# Reading a minibinder's interface with a DKNYY domain-containing protein

The starting design is an 82-residue minibinder with strands and a helix, and the prediction finds no settled way for it to sit on its target. That target is a DKNYY domain-containing protein from Capnocytophaga sputigena, or possibly one domain of it.

Target sequence: MIDMNELVRKYGISYNEYTINKVAGTVAYAKELIKEADAATFEVLKNPYYGFTQMVNKRPDYIFSDTYTAYAKDKKNVYYQGKCIKGVTPATIELVDPLHIKTTQQVFFENTLIANADALTFRTLNGGYARDKHRYYKDGKEISSEDNQLKEFFKTQM

Starting binder: NKDLQVKVTRGDLRKDRDGEEFHDADVQILVGGKVYHFLVPLDNVSDERIKKKIKKVIPSISDKEADESVASIMEQIKKLKQ

Predicted structure:
Amino acid sequence: MIDMNELVRKYGISYNEYTINKVAGTVAYAKELIKEADAATFEVLKNPYYGFTQMVNKRPDYIFSDTYTAYAKDKKNVYYQGKCIKGVTPATIELVDPLHIKTTQQVFFENTLIANADALTFRTLNGGYARDKHRYYKDGKEISSEDNQLKEFFKTQM
Amino acid sequence: NKDLQVKVTRGDLRKDRDGEEFHDADVQILVGGKVYHFLVPLDNVSDERIKKKIKKVIPSISDKEADESVASIMEQIKKLKQ
């Protein structure tokens, strides 16, 4: 009889492409070690919208959404795809969606700061679009409120 | 199959966008010398949807291993609901 906890201790456990081995004290992303990672406190961040964005009847449908994002944190750092995000600490972040985090003052797309974004009012829309009080964005880059692709996006949301 | 192991536990209570409560099922699968963790819905889950999720999380899994995993998951979910 095999104890799953013993197997997790021996092989580590994978969340998305992260593998955390608390016995060995290692964390890897896609088999590349994250040298600065603290395995004891390492946590891969859950998708706050898994099950919602791909449902017709409001029930979760996990086949279309990842349970875990590519964001992770430990006691000192925040990571995206295994790379440290400079300028943020774990205590100050909020996961907005699987591609965006923010602090009280800054918003990031993946691991890149979004220049001039208003963190207090920033919210994501579907399809990689986002907005704040002043601007619209696509994949972390400012776009015009009159952008044709944005207009088509809003037509399909209605 | 000692090379394939599946463990399912009841996940935390969560709320959807309308405020309705639901539970996830926490799934751990040992296959190919790695342990994978993901969530599936505890309610209204079909074999086919779970299989698609498994293949997404574990692309290297064989069809036979995926089918065995689905059967084990569904059996354990049934026990969690009793």
């Amino acid at each position: 009889m095999i104890d799953m906890n013993e197997l997790v201790r021996k092989y580590g456990i994978s969340y998305n492409e992260y593998t955390i081995n608390k016995v060995a004290g290692t964390v890897a992303y896609a088999k590349e070690l994250i040298k600065e990672a603290d395995a004891a406190t390492f946590e891969v961040l859950k998708n706050p919208y898994y099950g919602f964005t791909q449902m017709v009847n409001k029930r979760p449908d996990y086949i279309f959404s990842d349970t875990y994002t590519a964001y992770a944190k430990d006691k000192k750092n925040v990571y995206y795809q295994g790379k440290c995000i400079k300028g943020v600490t774990p205590a100050t972040i909020e996961l907005v969606d699987p591609l965006h985090i923010k602090t009280t003052q800054q918003v990031f797309f993946e691991n890149t700061l979004i220049a001039n974004a208003d963190a207090l009012t920033f919210r994501t829309l579907n399809g990689g679009y986002a907005r704040d009080k002043h601007r619209y964005y696509k994949d972390g880059k400012e776009i015009s409120s009159e952008d044709n692709q944005l207009k088509e996006f809003f037509k399909t949301q209605m | 199959n000692k090379d394939l192991q599946v463990k399912v536990t009841r996940g935390d209570l969560r709320k959807d966008r309308d405020g309705e409560e639901f539970h996830d099922a926490d799934v751990q699968i040992l296959v190919g010398g790695k342990v994978y963790h993901f969530l599936v819905p505890l309610d209204n889950v079909s074999d086919e949807r779970i299989k698609k999720k498994i293949k997404k999380v574990i692309p290297s899994i064989s069809d036979k291993e995926a089918d065995e995993s689905v059967a084990s998951i569904m059996e354990q979910i049934k026990k969690l609901k009793q």

All structures and effects described here come from computation, and none is measured by experiment. Each mutant is made from the running best and compared with it.

## 1. D18S/N44Y/K56D

Q: Binder Asp18 and Asn44 lie in loops and Lys56 in the helix, all without reliable contacts. Does D18S/N44Y/K56D improve binding to the target?

A: No, it is predicted to make binding worse. The binder still has no clear placement, so contacts cannot explain the loss. The start remains the running best.

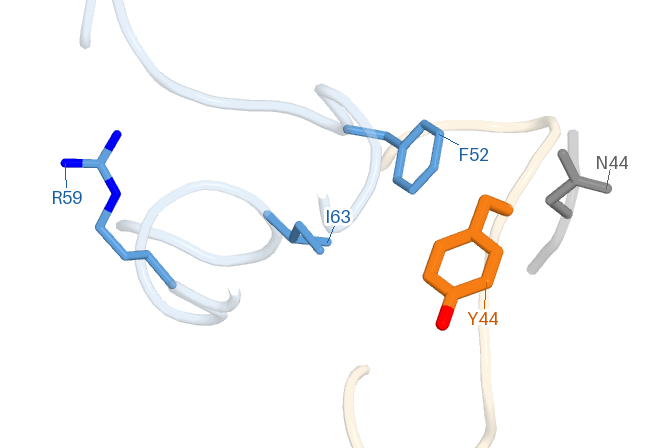
N44Y, with the old side chain in gray, the new one in orange, and target Phe52, Arg59 and Ile63 in blue. Throughout, dashed lines are the polar contacts of just the one model drawn; the text counts only contacts that most of the models share.

## 2. K7V/H37I/P41Y

Q: Binder Lys7, in the first strand, and His37 and Pro41, in the third, have no established partners. Does the K7V/H37I/P41Y mutant hold on to the target more tightly?

A: Seemingly not; its predicted grip loosens. These greasier side chains leave the placement unresolved and are dropped.

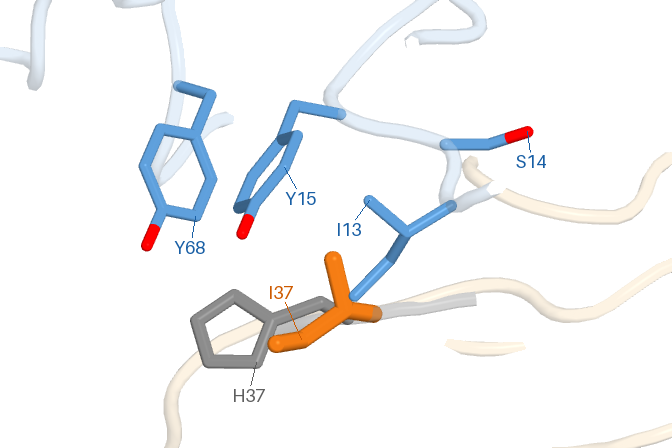
H37I beside target Ile13, Ser14, Tyr15 and Tyr68.

## 3. R14Y/R17V/K34H

Q: Binder Arg14 (first strand), Arg17 (loop) and Lys34 (third strand) are positively charged and have no defined contacts. Is the R14Y/R17V/K34H mutant a stronger binder?

A: No, it is computed to be weaker. There is no dependable structure to say why, and the start stays.

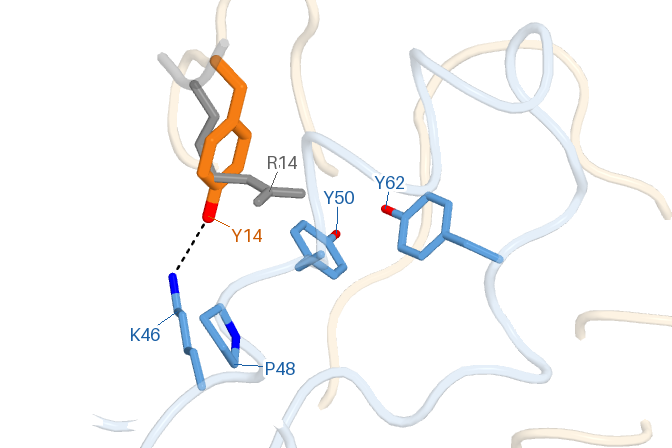
R14Y with target Lys46, Pro48, Tyr50 and Tyr62.

## 4. L30E

Q: Binder Leu30, in the second strand, has no assignable partner. What is the verdict on L30E: tighter, looser, or the same?

A: Tighter, by prediction, and this becomes the running best. The binder now takes a definite position, with its Glu30 against target Leu7. No salt bridge appears there, and the contact does not explain why glutamate beats leucine.

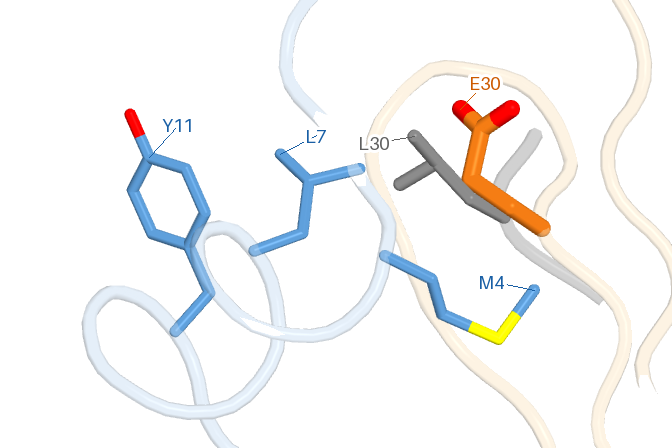
L30E with target Met4, Leu7 and Tyr11.

## 5. K2V/E30Q/R49Y

Q: Binder Lys2, in a loop, has no lasting contact, and binder Glu30 touches target Leu7. In the binder's helix, Arg49 forms a salt bridge with target Asp61 and leans on target Phe64. Is K2V/E30Q/R49Y worth making?

A: Probably not; binding is predicted to fall. The placement becomes uncertain again. Losing the salt bridge may contribute, but no change is tested alone. L30E remains the running best.

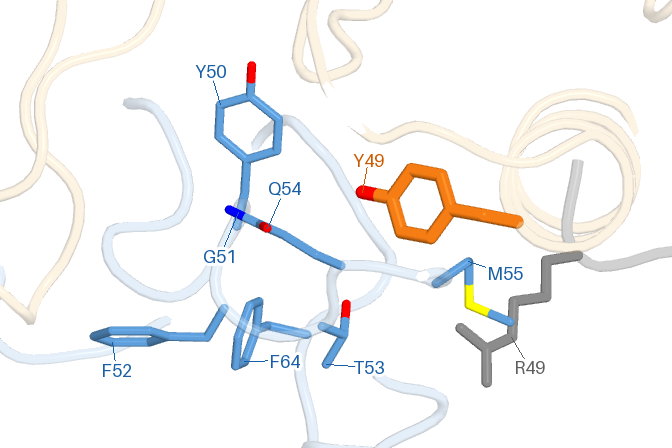
R49Y among target Tyr50, Phe52, Met55 and Phe64.

## 6. F22L

Q: Binder Phe22, in the second strand, rests on target Gly51. Would F22L help or hurt the interaction?

A: Hurt, according to the prediction. The leucine meets target Phe52 instead. Binder Asp16, Gln28 and Glu30 gain contacts with target Phe52, Ile13 and Met4 respectively, while binder Tyr36 leaves target Ser14. Perhaps a flat ring covers the exposed glycine backbone better than a branched chain does. Phe22 stays.

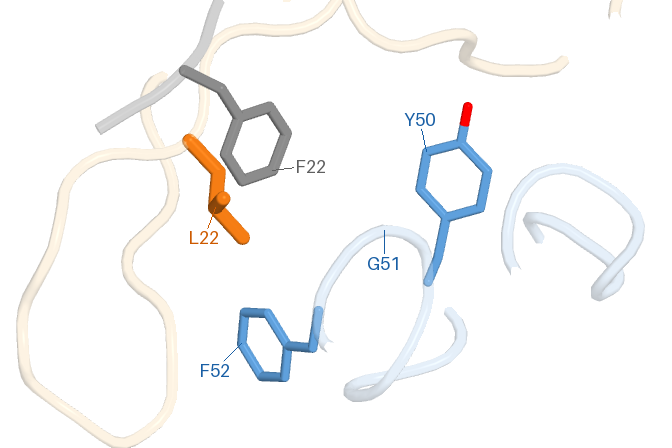
F22L beside target Tyr50, Gly51 and Phe52.

## 7. D24S

Q: Binder Asp24, in the second strand, lies against target Tyr50 and hydrogen-bonds to it. Does D24S improve binding?

A: No, predicted binding is far worse, and the binder loses its defined position. Serine is shorter and uncharged, so it may be unable to replace the carboxylate as the tyrosine's partner. The change is discarded.

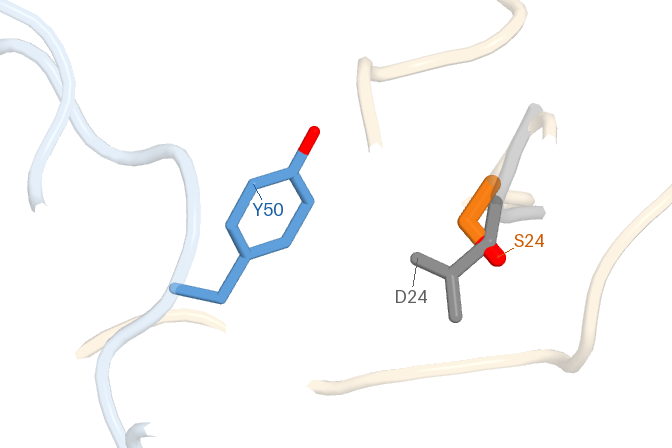
D24S next to target Tyr50.

## 8. E30F

Q: Binder Glu30 touches Leu7 in a target helix. Does the E30F mutant hold on more tightly?

A: Seemingly yes; the modelled grip tightens, giving a new running best. The ring spans target Met4, Leu7 and Tyr11, a largely nonpolar patch that plausibly suits a broad aromatic face. Binder Arg14 and Asp24 also gain hydrogen bonds to target Tyr62, and binder Gln28 reaches target Ile13. Binder Tyr36 and Arg49 part from target Ser14 and Phe64 respectively.

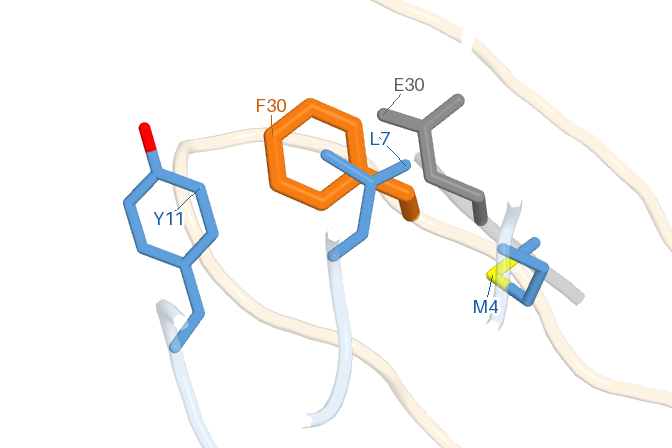
E30F with target Met4, Leu7 and Tyr11.

## 9. F30L/H37K/L39D

Q: Binder Phe30 covers that helical patch. In the binder's third strand, His37 touches target Ile13, Tyr15 and Tyr68, hydrogen-bonds to the last, and pairs backbones with target Ser14. Nearby, binder Leu39 contacts target Tyr50 and Thr67. Is the F30L/H37K/L39D mutant a stronger binder?

A: No, it is predicted to be far weaker, with no reliable placement. Removing two well-embedded rings is a plausible cause, though the blame cannot be divided. The running best is unchanged.

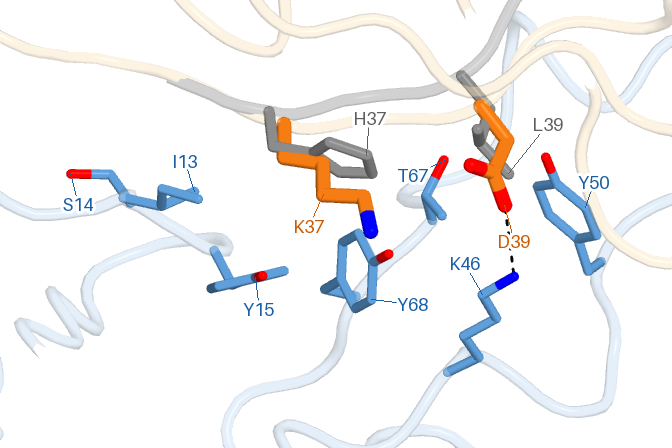
H37K and L39D with target Ile13, Ser14, Tyr15, Lys46, Tyr50, Thr67 and Tyr68.

## 10. K52I

Q: Lys52, in the binder's helix, rests against target Ile63. Is binding with K52I tighter, looser, or the same?

A: About the same, as computed. The isoleucine touches target Phe64, as does binder Arg49, and binder Leu39 gains a backbone hydrogen bond with target Tyr50. Hydrogen bonds from binder Arg14 to target Tyr62 and binder Asp24 to target Tyr50 disappear. The gains and losses may cancel, and Lys52 is retained.

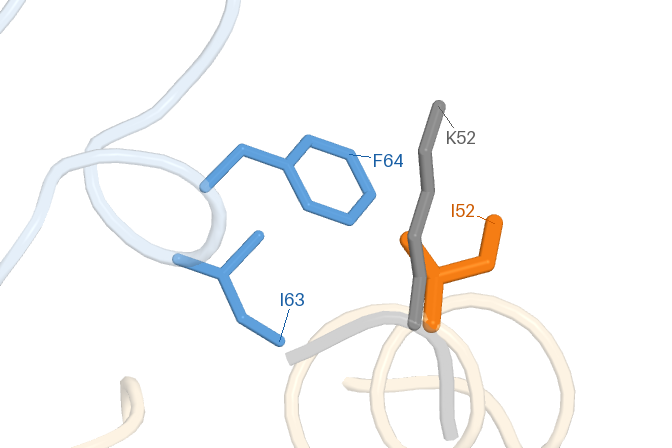
K52I beside target Ile63 and Phe64.

## 11. F30I

Q: Binder Phe30 lies across target Met4, Leu7 and Tyr11. Is F30I worth making?

A: Probably not; binding is predicted to fall steeply, and the binder no longer settles in place. Hydrophobicity alone seems insufficient here. Isoleucine branches close to the backbone and probably lacks the ring's reach and shape. Phe30 stays.

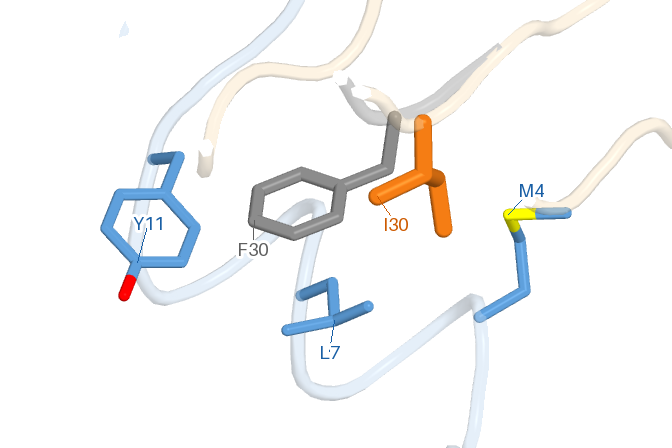
F30I with target Met4, Leu7 and Tyr11.

## 12. D16N/D18F/D24E

Q: Binder Asp16 (first strand) and Asp18 (loop) only graze target Lys58, while binder Asp24 hydrogen-bonds to target Tyr50 and Tyr62. Would D16N/D18F/D24E help or hurt?

A: Help, by prediction, and all three changes enter the running best. Binder Asn16 hydrogen-bonds to the backbone of target Gly51, binder Phe18 meets target Phe52, and binder Glu24 merely brushes target Tyr50.

Elsewhere, binder Pro41 reaches target Phe64, and binder Asn44 touches target Pro60 and pairs backbones with target Tyr62. Binder Arg14 loses its bond to that tyrosine, and binder Leu39 and Lys52 leave target Tyr50 and Ile63 respectively. The new aromatic contact and backbone bonds may outweigh these losses, but no single change can claim the gain.

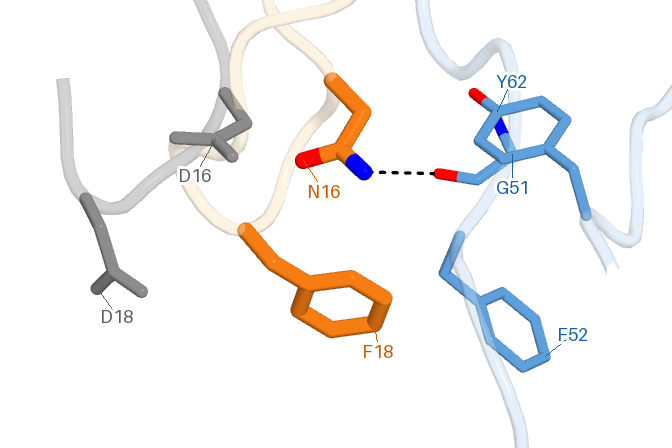
D16N and D18F with target Gly51, Phe52 and Tyr62, the old binder overlaid on the new pose.

## 13. R17F/G33E/L39D

Q: In the binder's loops, Arg17 leans on target Tyr49 and Gly33 skims target Tyr11. Binder Leu39 touches target Thr67 and shares a backbone hydrogen bond with it. Does R17F/G33E/L39D improve binding?

A: No, predicted binding is far worse, and no clear arrangement survives. Glycine may permit a turn that glutamate strains, but the cause is not isolated. None of these changes is kept from this mutant.

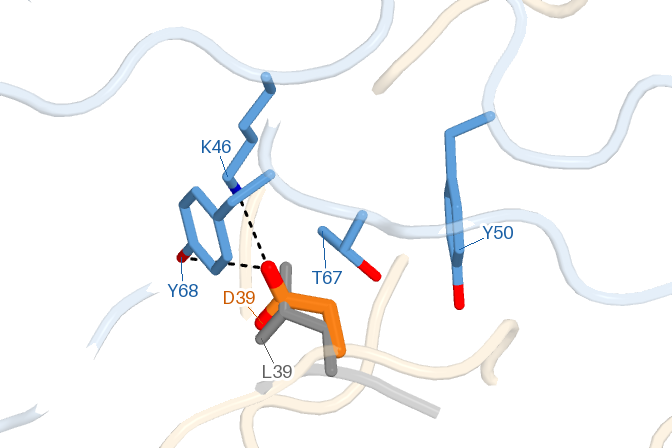
L39D with target Lys46, Tyr50, Thr67 and Tyr68.

## 14. F30Y

Q: Binder Phe30 still contacts target Met4, Leu7 and Tyr11. Does the F30Y mutant hold on more tightly?

A: Seemingly not; its modelled grip stays similar. Tyrosine touches the same residues, suggesting that the ring does the work and the hydroxyl adds little. The running best keeps Phe30.

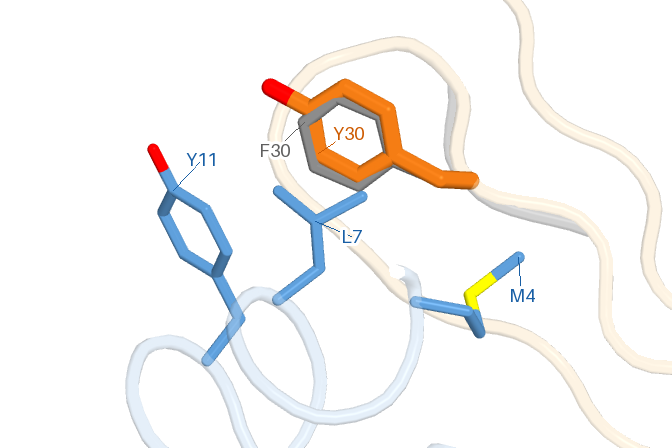
F30Y with target Met4, Leu7 and Tyr11.

## 15. F18M

Q: From its loop, binder Phe18 rests on target Phe52. Is the F18M mutant a stronger binder?

A: No, it is expected to bind about as well. Methionine keeps the contact with target Phe52, joined by binder Asn16 and Arg17. Binder Phe22 gains target Gly51, while binder Arg14 leaves target Tyr50. A flexible nonpolar chain can apparently stand in for this ring, but Phe18 stays.

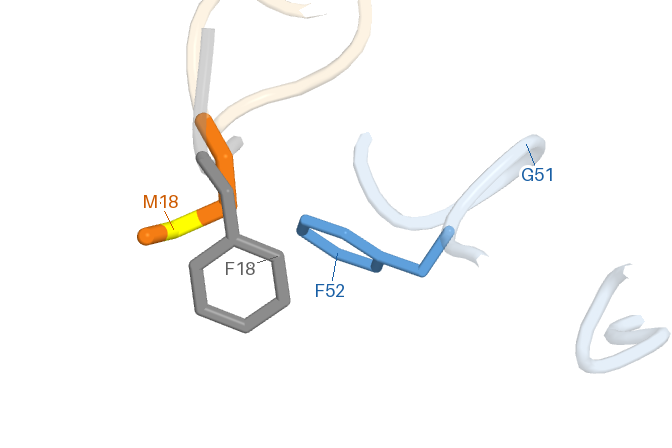
F18M beside target Gly51 and Phe52.

## 16. Q28L/L39D/K56R

Q: Binder Gln28, in the second strand, touches target Met4. Binder Leu39 has its contact and backbone hydrogen bond with target Thr67, and binder Lys56 forms a salt bridge from the helix to target Asp66. What is the verdict on Q28L/L39D/K56R: tighter, looser, or the same?

A: Tighter, as predicted by the calculation, making this the running best. Binder Leu28 contacts target Met4 and Ile13, and binder Arg56 preserves the salt bridge. Binder Asp39 pairs with the charge of target Lys46 and lies against target Tyr50 and Thr67, with backbone hydrogen bonds to both. Binder Glu24 also bridges to target Lys46, and binder Phe22 meets target Gly51.

Better nonpolar coverage and charge pairing may both contribute. L39D also appears in mutants 9 and 13, so a poor combination need not condemn each of its changes.

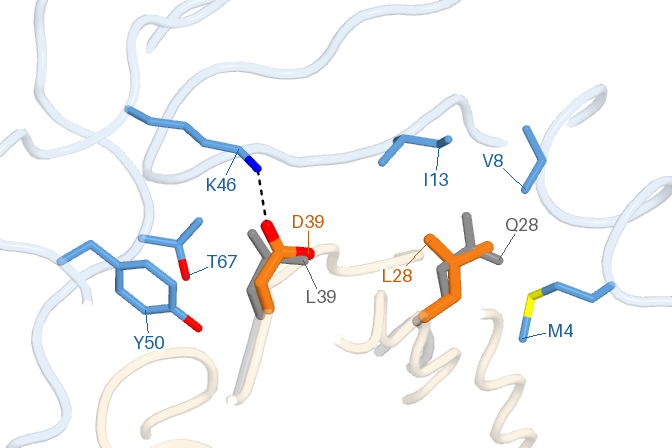
L39D and Q28L with target Met4, Val8, Ile13, Lys46, Tyr50 and Thr67.

## What this target wants

The overall best is mutant 16, which carries D16N/D18F/D24E/Q28L/L30F/L39D/K56R relative to the start. It is predicted to bind far better than the start, through a confidently modelled interface.

Final binder: NKDLQVKVTRGDLRKNRFGEEFHEADVLIFVGGKVYHFDVPLDNVSDERIKKKIKRVIPSISDKEADESVASIMEQIKKLKQ

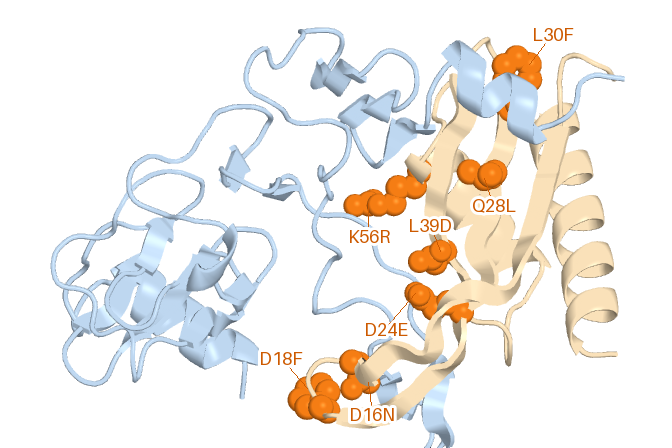
The whole final complex, with the target in pale blue, the binder in pale orange, and side chains that differ from the start as orange spheres.

The predictions favor an aromatic ring, phenylalanine or tyrosine, at binder position 30 to cover target Met4, Leu7 and Tyr11. Binder Leu28 and Val35 extend this nonpolar contact. Binder Val35 and His37 pair backbones with target Ser14, and the histidine sits among target Ile13, Tyr15 and Tyr68.

Along the target loop holding Tyr50, Gly51 and Phe52, they favor phenylalanine at binder position 22 and phenylalanine or methionine at 18. The best design also matches charges: binder Glu24 and Asp39 face target Lys46, while binder Arg49 and Arg56 face target Asp61 and Asp66. Binder Val40, Pro41, Val45, Arg49 and Lys53 surround target Phe64. Most of these roles are read from the modelled structure and are not tested singly.

The clearest things to avoid are isoleucine at binder position 30 and serine at 24, each predicted to be very costly, followed by leucine at 22. Replacing binder His37 or Arg49 also looks risky, though that evidence comes only from combined changes.